# Designing a nanobody against a DUF86 domain-containing protein

The target is a bacterial DUF86 domain-containing protein, and the sequence here may be just one domain of it. The binding site is mostly helical, with a short stretch of loop at its edge, and it mixes hydrophobic side chains with charged and polar ones.

Target sequence: MARGPRLGPIGDAVTQIQSFVRGQSREDFCRDAKTVKAVMADLAVIGEAAGHIPDDVISSHPEVPWALMKAMRNRIVHVYFDVDPRIVWDTLQQDLPVLVEALRRLLEASGSSGDS

Starting nanobody (VHH): QVQLVESGGGLVQAGGSLRLSCAVSGRTSLAYAVGWFRQAPGKEREFVATIYWRSGSTLYADSVKGRFTISRDTAKNMVFLQMNSLKIEDTALYYCAVLPLFGLYDPYAESSYPYWGQGTQVTVSS

Predicted structure:
Amino acid sequence: MARGPRLGPIGDAVTQIQSFVRGQSREDFCRDAKTVKAVMADLAVIGEAAGHIPDDVISSHPEVPWALMKAMRNRIVHVYFDVDPRIVWDTLQQDLPVLVEALRRLLEASGSSGDS
Amino acid sequence: QVQLVESGGGLVQAGGSLRLSCAVSGRTSLAYAVGWFRQAPGKEREFVATIYWRSGSTLYADSVKGRFTISRDTAKNMVFLQMNSLKIEDTALYYCAVLPLFGLYDPYAESSYPYWGQGTQVTVSS
């Protein structure tokens, strides 16, 4: 049984986040408590899935901080109801593009996963 | 890990200008933001400015807004703090610090920054 990287949940969560915030300004996002919480849930999915990435994928893409993503999931559990939505917005603007580019490269290099 | 070395501190008269530099080395691909903090004698360390490493977007403390400009050169892994219209209250030890990716960090809070330089002294005289 061939084993590709477990990118499906990460890719799905990224797509959901992008859909949730499409067309919103920073101010819109920060006033939208439902969307903030939905984004936090998807960030936790990303962090959880990062903990299950095979070692060969981690070694092949050291530019992606897989361990920091895993640690993000644990931090989300501690801050979920008290998080400043401005910090969440900045995470989406600054961190998410790093992950999106890494996923693109992984899909091109491996020809992986029918789910995304 | 990430290592930081500040330079450019010195003695300057009020109203003058000074430019600080921070050389960032090691795993610089982990950088989310690079910030400047300062500590005057007998005071707590306070936020000055930060720059998001990839986008170049900036944040400033109210006390320095309009007078200080943070910038970066990603090819040289350098961050700069241009300080204009310096005041006596700007006298402090200035530290460079790095926030890593994916932490859901508050860029204004010094407790968010795990990597620090040794600091460079800025002294503003009347």

Numbering runs sequentially along each chain, without an antibody numbering scheme. All structures and binding outcomes here are computed rather than measured.

At the start, the nanobody's CDR1 touches the target loop through R27 and L30, while its Y32 sits against the target's D90, Q94 and D95. From CDR2, Y52 and S55 hydrogen-bond to that same polar patch. CDR3 sets F102 and L104 against the hydrophobic surface of the helices. Each step below mutates the baseline, meaning the best design so far, and is compared with it.

## CDR1 and the far end of CDR3

Predicted affinity after Y32F/Y105P stands far below that of the starting design. In the baseline, the binder's Y32 hydrogen-bonds to the backbone of target D90, and Y105 only grazes target I87. The variant cannot be placed reliably on the target, so there are no new contacts to read. Phenylalanine lacks tyrosine's hydroxyl, and proline restricts the CDR3 backbone, so either mutation could be responsible.

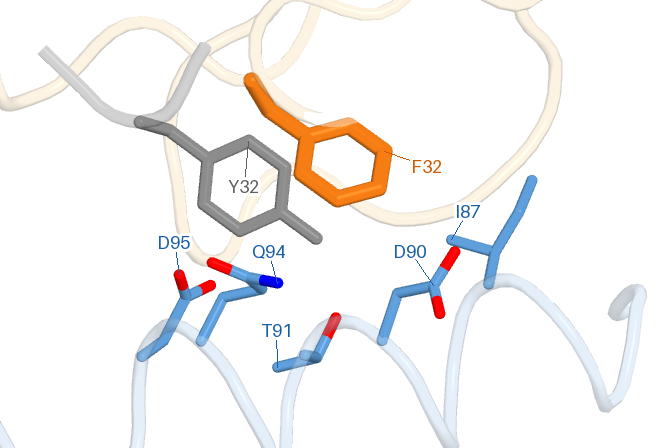
Y32F beside target I87, D90, T91, Q94 and D95, with the old side chain in gray, the new one in orange and target residues in blue. The close-ups each come from a single predicted structure, whose polar contacts are dashed; the text counts only contacts that most of the models share.

Binding-wise, the A109D/S111D variant is predicted to be severely impaired. Neither binder position holds a steady contact with the target, before or after. Elsewhere, though, the binder's F102 loses target L68 and its D106 loses target I87. The added negative charges may shift CDR3 or be unwelcome near an acidic site, but the contacts alone do not explain so large a drop.

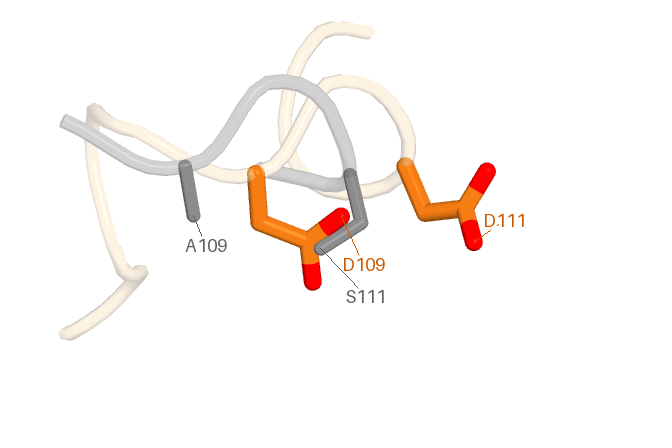
A109D and S111D, with no target residue near enough to be drawn.

A31F/Y32I on the target: a probable improvement, by prediction. Binder position 31 makes no lasting contact as either residue. I32 gives up the tyrosine's hydrogen bond to the target's D90 backbone but still rests against Q94 and D95, while the binder's F102 trades target L68 for L96. That hydrogen bond therefore looks dispensable, although the source of the gain is unclear. Both mutations enter the baseline.

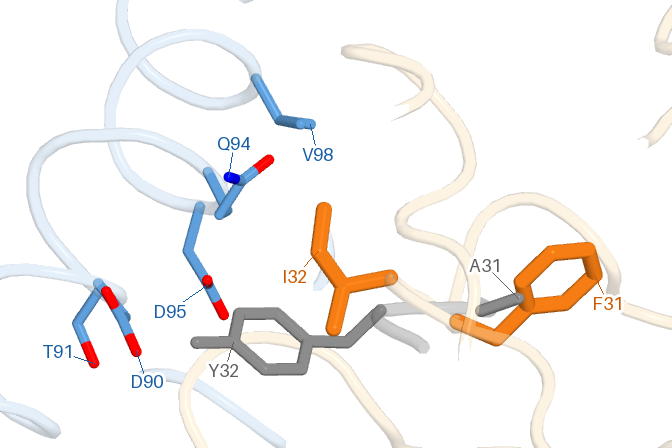
Y32I and A31F, shown with target D90, T91, Q94, D95 and V98.

## Around target R75, Q94 and the P62 loop

Y52Q/Y105Q is likely a major setback for modelled binding. In the current baseline, the binder's Y52 lies against target Q94 and Y105 against target R75. With glutamines there, no trustworthy bound arrangement emerges. Swapping broad aromatic rings for flexible polar chains plausibly removes useful surface, but the cost cannot be divided between the positions.

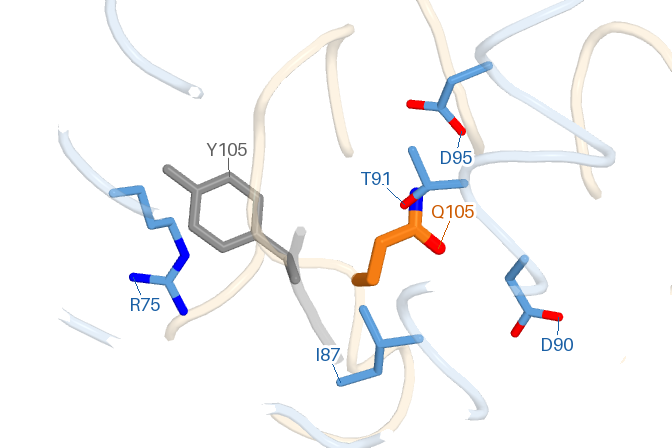
Y105Q, with the variant laid onto the earlier design's pose, near target R75, I87, D90, T91 and D95.

Predicted affinity for the R27L/L30S variant goes down. The binder's R27 donates a hydrogen bond to the backbone of target P62, whereas L27 finds no stable partner. The binder's L30 covers target P65 and L68, whereas S30 just brushes L68. Serine is probably too small and polar for that nonpolar spot, though both mutations remove a contact.

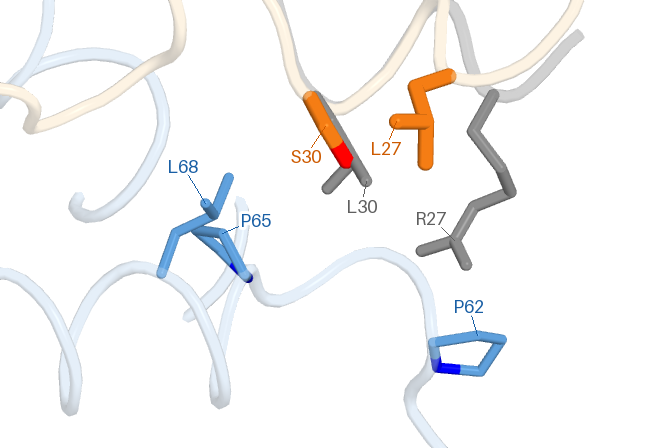
L30S and R27L next to target P62, P65 and L68.

After R27Q/Y105R, computed affinity stands above that of the baseline. The binder's Q27 also drops the hydrogen bond to target P62, which suggests that L30S was the costlier half of the previous step. R105 lies along target R75 as the tyrosine did, now with like charges close together. Arginines can stack despite their repulsion, but these contacts offer no clear reason for the gain. Both mutations are carried forward.

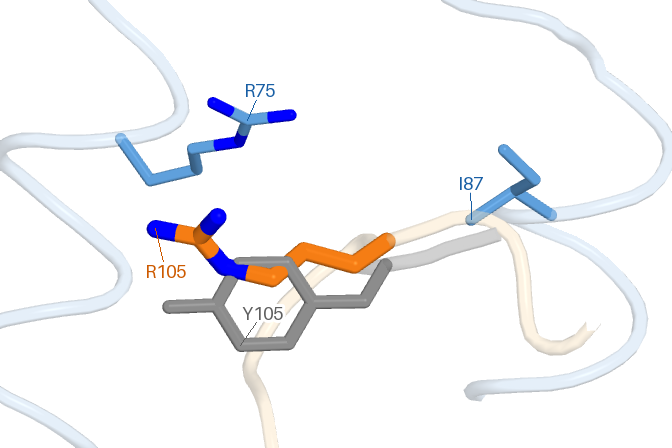
Y105R alongside target R75 and I87.

## The acidic patch at D90 and D95

In terms of binding, the I32K/F102L variant is predicted to be improved. Where the binder's I32 only leaned on target Q94 and D95, K32 forms salt bridges with D90 and D95, a natural match of charges. In CDR3, L102 keeps the backbone hydrogen bond to target D95 and the contacts with P65, M69 and M72. It picks up L68 and gives up the phenylalanine's packing against T91, D95, L96 and L99.

Elsewhere, the binder's Y52 regains its hydrogen bond and packing with target D90, and Q27 now bonds to the backbone of target P62. Charge pairing is an attractive explanation for the gain, but neither mutation is tested alone. Both join the baseline.

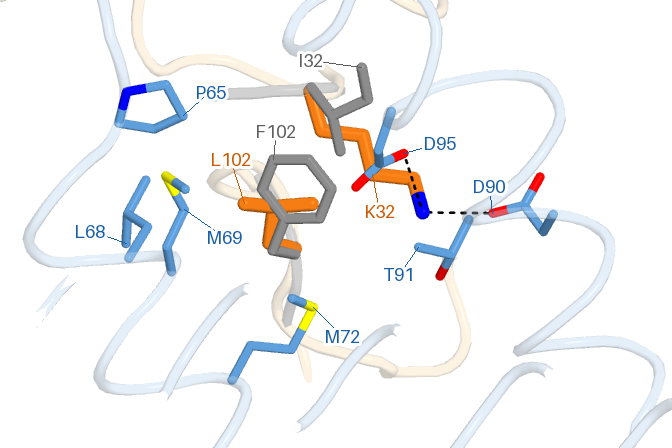
F102L and I32K among target P65, L68, M69, M72, D90, T91 and D95.

L30S/Y52R on the target: a probable impairment of computed binding. The binder's R52 makes a salt bridge with target D90, replacing the tyrosine's hydrogen bond and its contact surface with D90 and Q94. S30 hardly reaches target P65 and L68. The binder also loses the S55 hydrogen bond to target Q94 and the L102 contact with P65, while G103 gains a backbone hydrogen bond to target R75. The new polar contacts apparently do not repay what is lost.

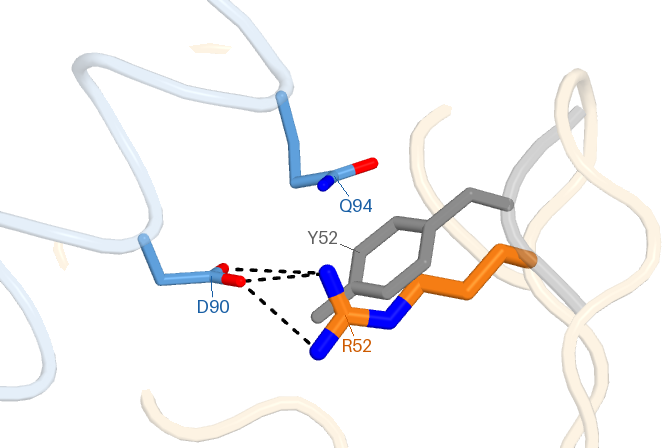
Y52R facing target D90 and Q94.

S29G/Y52K is likely a large setback, going by the prediction. Binder position 29 has no steady contact either way, although glycine may loosen CDR1. K52 fails to pair with target D90 and only skims Q94. Other contacts rearrange: the binder's K32 bonds to target T91 and R54 engages Q94 and D95, while Q27, L102 and L104 lose interactions with target P62, P65 and R75, respectively. Placing another positive charge near the acidic patch does not seem to be enough.

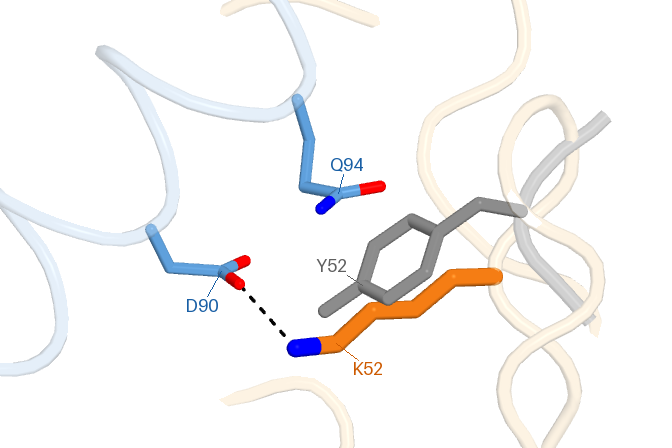
Y52K with target D90 and Q94.

## The helical surface under CDR3 and its polar border

Expected affinity after R54Y/L104F stands about level with that of the baseline. Binder position 54 touches target V98 as either residue. The binder's L104 contacts target M72, R75, I76 and T91, with a backbone hydrogen bond to R75. F104 loses the R75 interactions but extends to M40, L43, V83 and V88. There appears to be room for a larger hydrophobic group, with gains and losses perhaps cancelling. Neither mutation is kept.

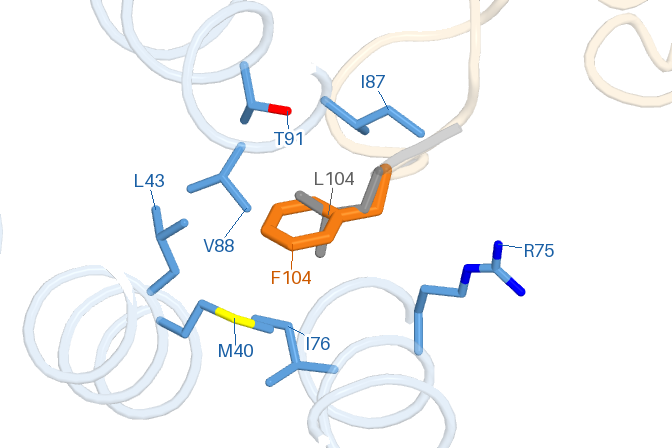
L104F amid target M40, L43, R75, I76, I87, V88 and T91.

For modelled binding, the K32D/R105Q variant is badly impaired. The binder's salt bridges from K32 give way to a carboxylate close to target D95. Its Y52 also lets go of target D90, and Q27 of P62. Q105 still lies against target R75, without the like-charge pairing. Charge reversal at the acidic patch is the most natural explanation, although Q105 also appeared in an earlier poor variant and may contribute.

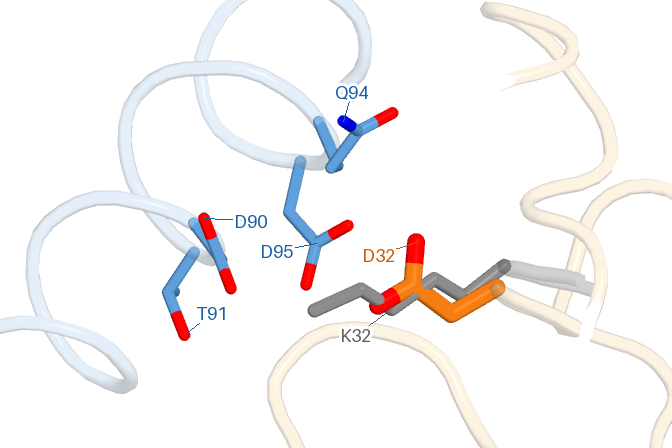
K32D near target D90, T91, Q94 and D95.

L104Q/D106M on the target: a probable steep loss of predicted affinity. In the baseline, the binder's L104 sits among target M72, R75, I76 and T91, and D106 rests on target I87. The variant has no dependable docked position. Putting a polar amide on a largely hydrophobic surface could be costly, which fits the apparent tolerance for phenylalanine at 104, but D106M cannot be ruled out.

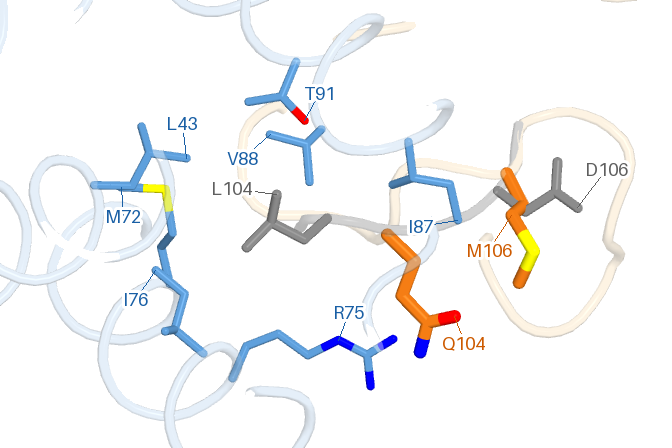
L104Q and D106M, with the variant laid onto the earlier design's pose, beside target L43, M72, R75, I76, I87, V88 and T91.

Y52T/R105H is expected to be a serious setback. The binder's T52 loses target D90 and makes only a glancing contact with Q94, while H105 stays against target R75. The binder's K32 now touches Q94 but loses its salt bridge to D90, and S55 loses its hydrogen bond to Q94. This suggests that Y52 helps organize the surrounding polar contacts, though the histidine may share the blame.

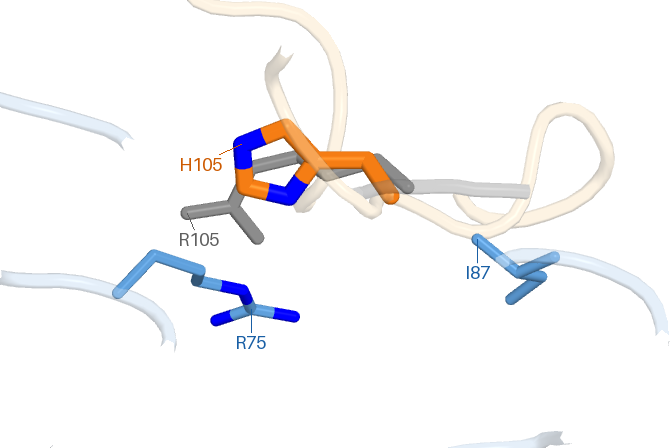
R105H next to target R75 and I87.

## The surface around P65 and L68

Predicted affinity for the S29F/L101I variant stays about the same. The binder's F29 reaches target E63, where serine had no steady contact. I101 keeps the leucine's contacts with target D95 and V98 and adds P65, while the binder's Q27 loses its hydrogen bond to target P62. The extra contact brings no evident net benefit, and the baseline is unchanged.

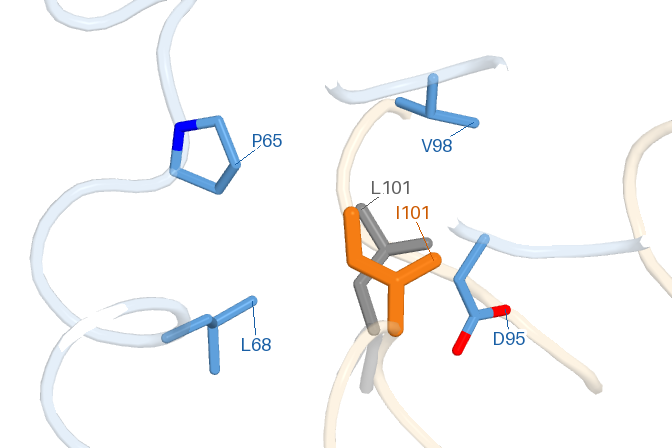
L101I with target P65, L68, D95 and V98.

Computed affinity after L30F/L102V stands far below that of the baseline. The binder's F30 adds target E63 and V64 to the P65 and L68 that leucine covered. The shorter V102 keeps target L68, M72 and the backbone hydrogen bond to D95, but loses P65 and M69. The binder's P100 also leaves target L68, and Q27 and L104 lose their hydrogen bonds to target P62 and R75. Valine may underfill its site, or the bulkier F30 may displace the loops. Neither is kept.

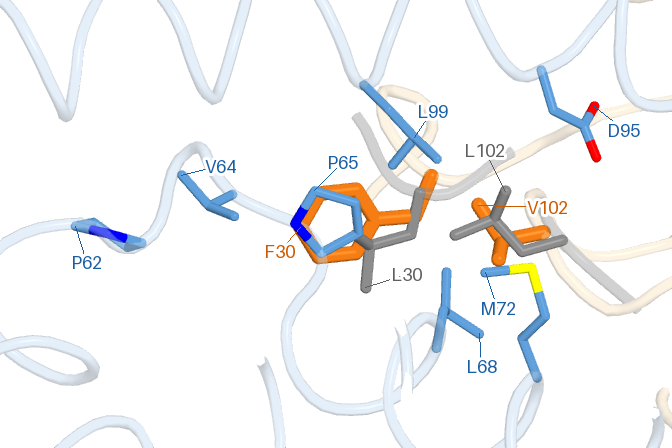
L102V and L30F among target P62, V64, P65, L68, M72, D95 and L99.

## The whole interface

The best design overall is the baseline reached with I32K/F102L. Relative to the start it carries R27Q/A31F/Y32K/F102L/Y105R. It is predicted to bind far better, and its interface is modelled with confidence.

Final nanobody: QVQLVESGGGLVQAGGSLRLSCAVSGQTSLFKAVGWFRQAPGKEREFVATIYWRSGSTLYADSVKGRFTISRDTAKNMVFLQMNSLKIEDTALYYCAVLPLLGLRDPYAESSYPYWGQGTQVTVSS

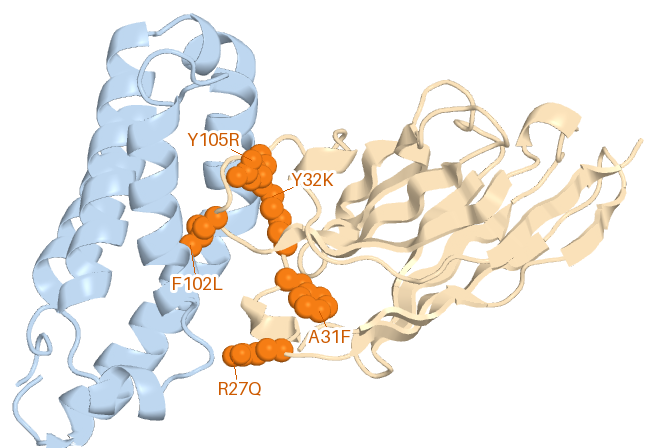
The whole final complex, with the target in pale blue, the binder in pale orange and the side chains that differ from the start as orange spheres.

Because mutations always come in pairs here, preferences at single positions are inferences. At the acidic patch, the predictions favor a lysine at binder position 32 to pair with target D90 and D95. They also favor keeping the binder's Y52 against target D90 and Q94, with S55 hydrogen-bonding alongside.

On the hydrophobic surface, they favor leucine at binder position 30 over target P65 and L68, and leucine at 102 against target P65, L68, M69 and M72. Binder position 104 suits a hydrophobic residue, either leucine or phenylalanine, near target M72, I76 and T91. Arginine at 105 is acceptable despite the nearby target R75, and binder positions 27, 54 and 101 appear to allow some variation.

The predictions disfavor variants with an acid at binder position 32 or acids at 109 and 111, serine at 30, glutamine at 104, or the L30F/L102V combination. Every variant that replaces Y52 also fares worse, even when the replacement makes a salt bridge.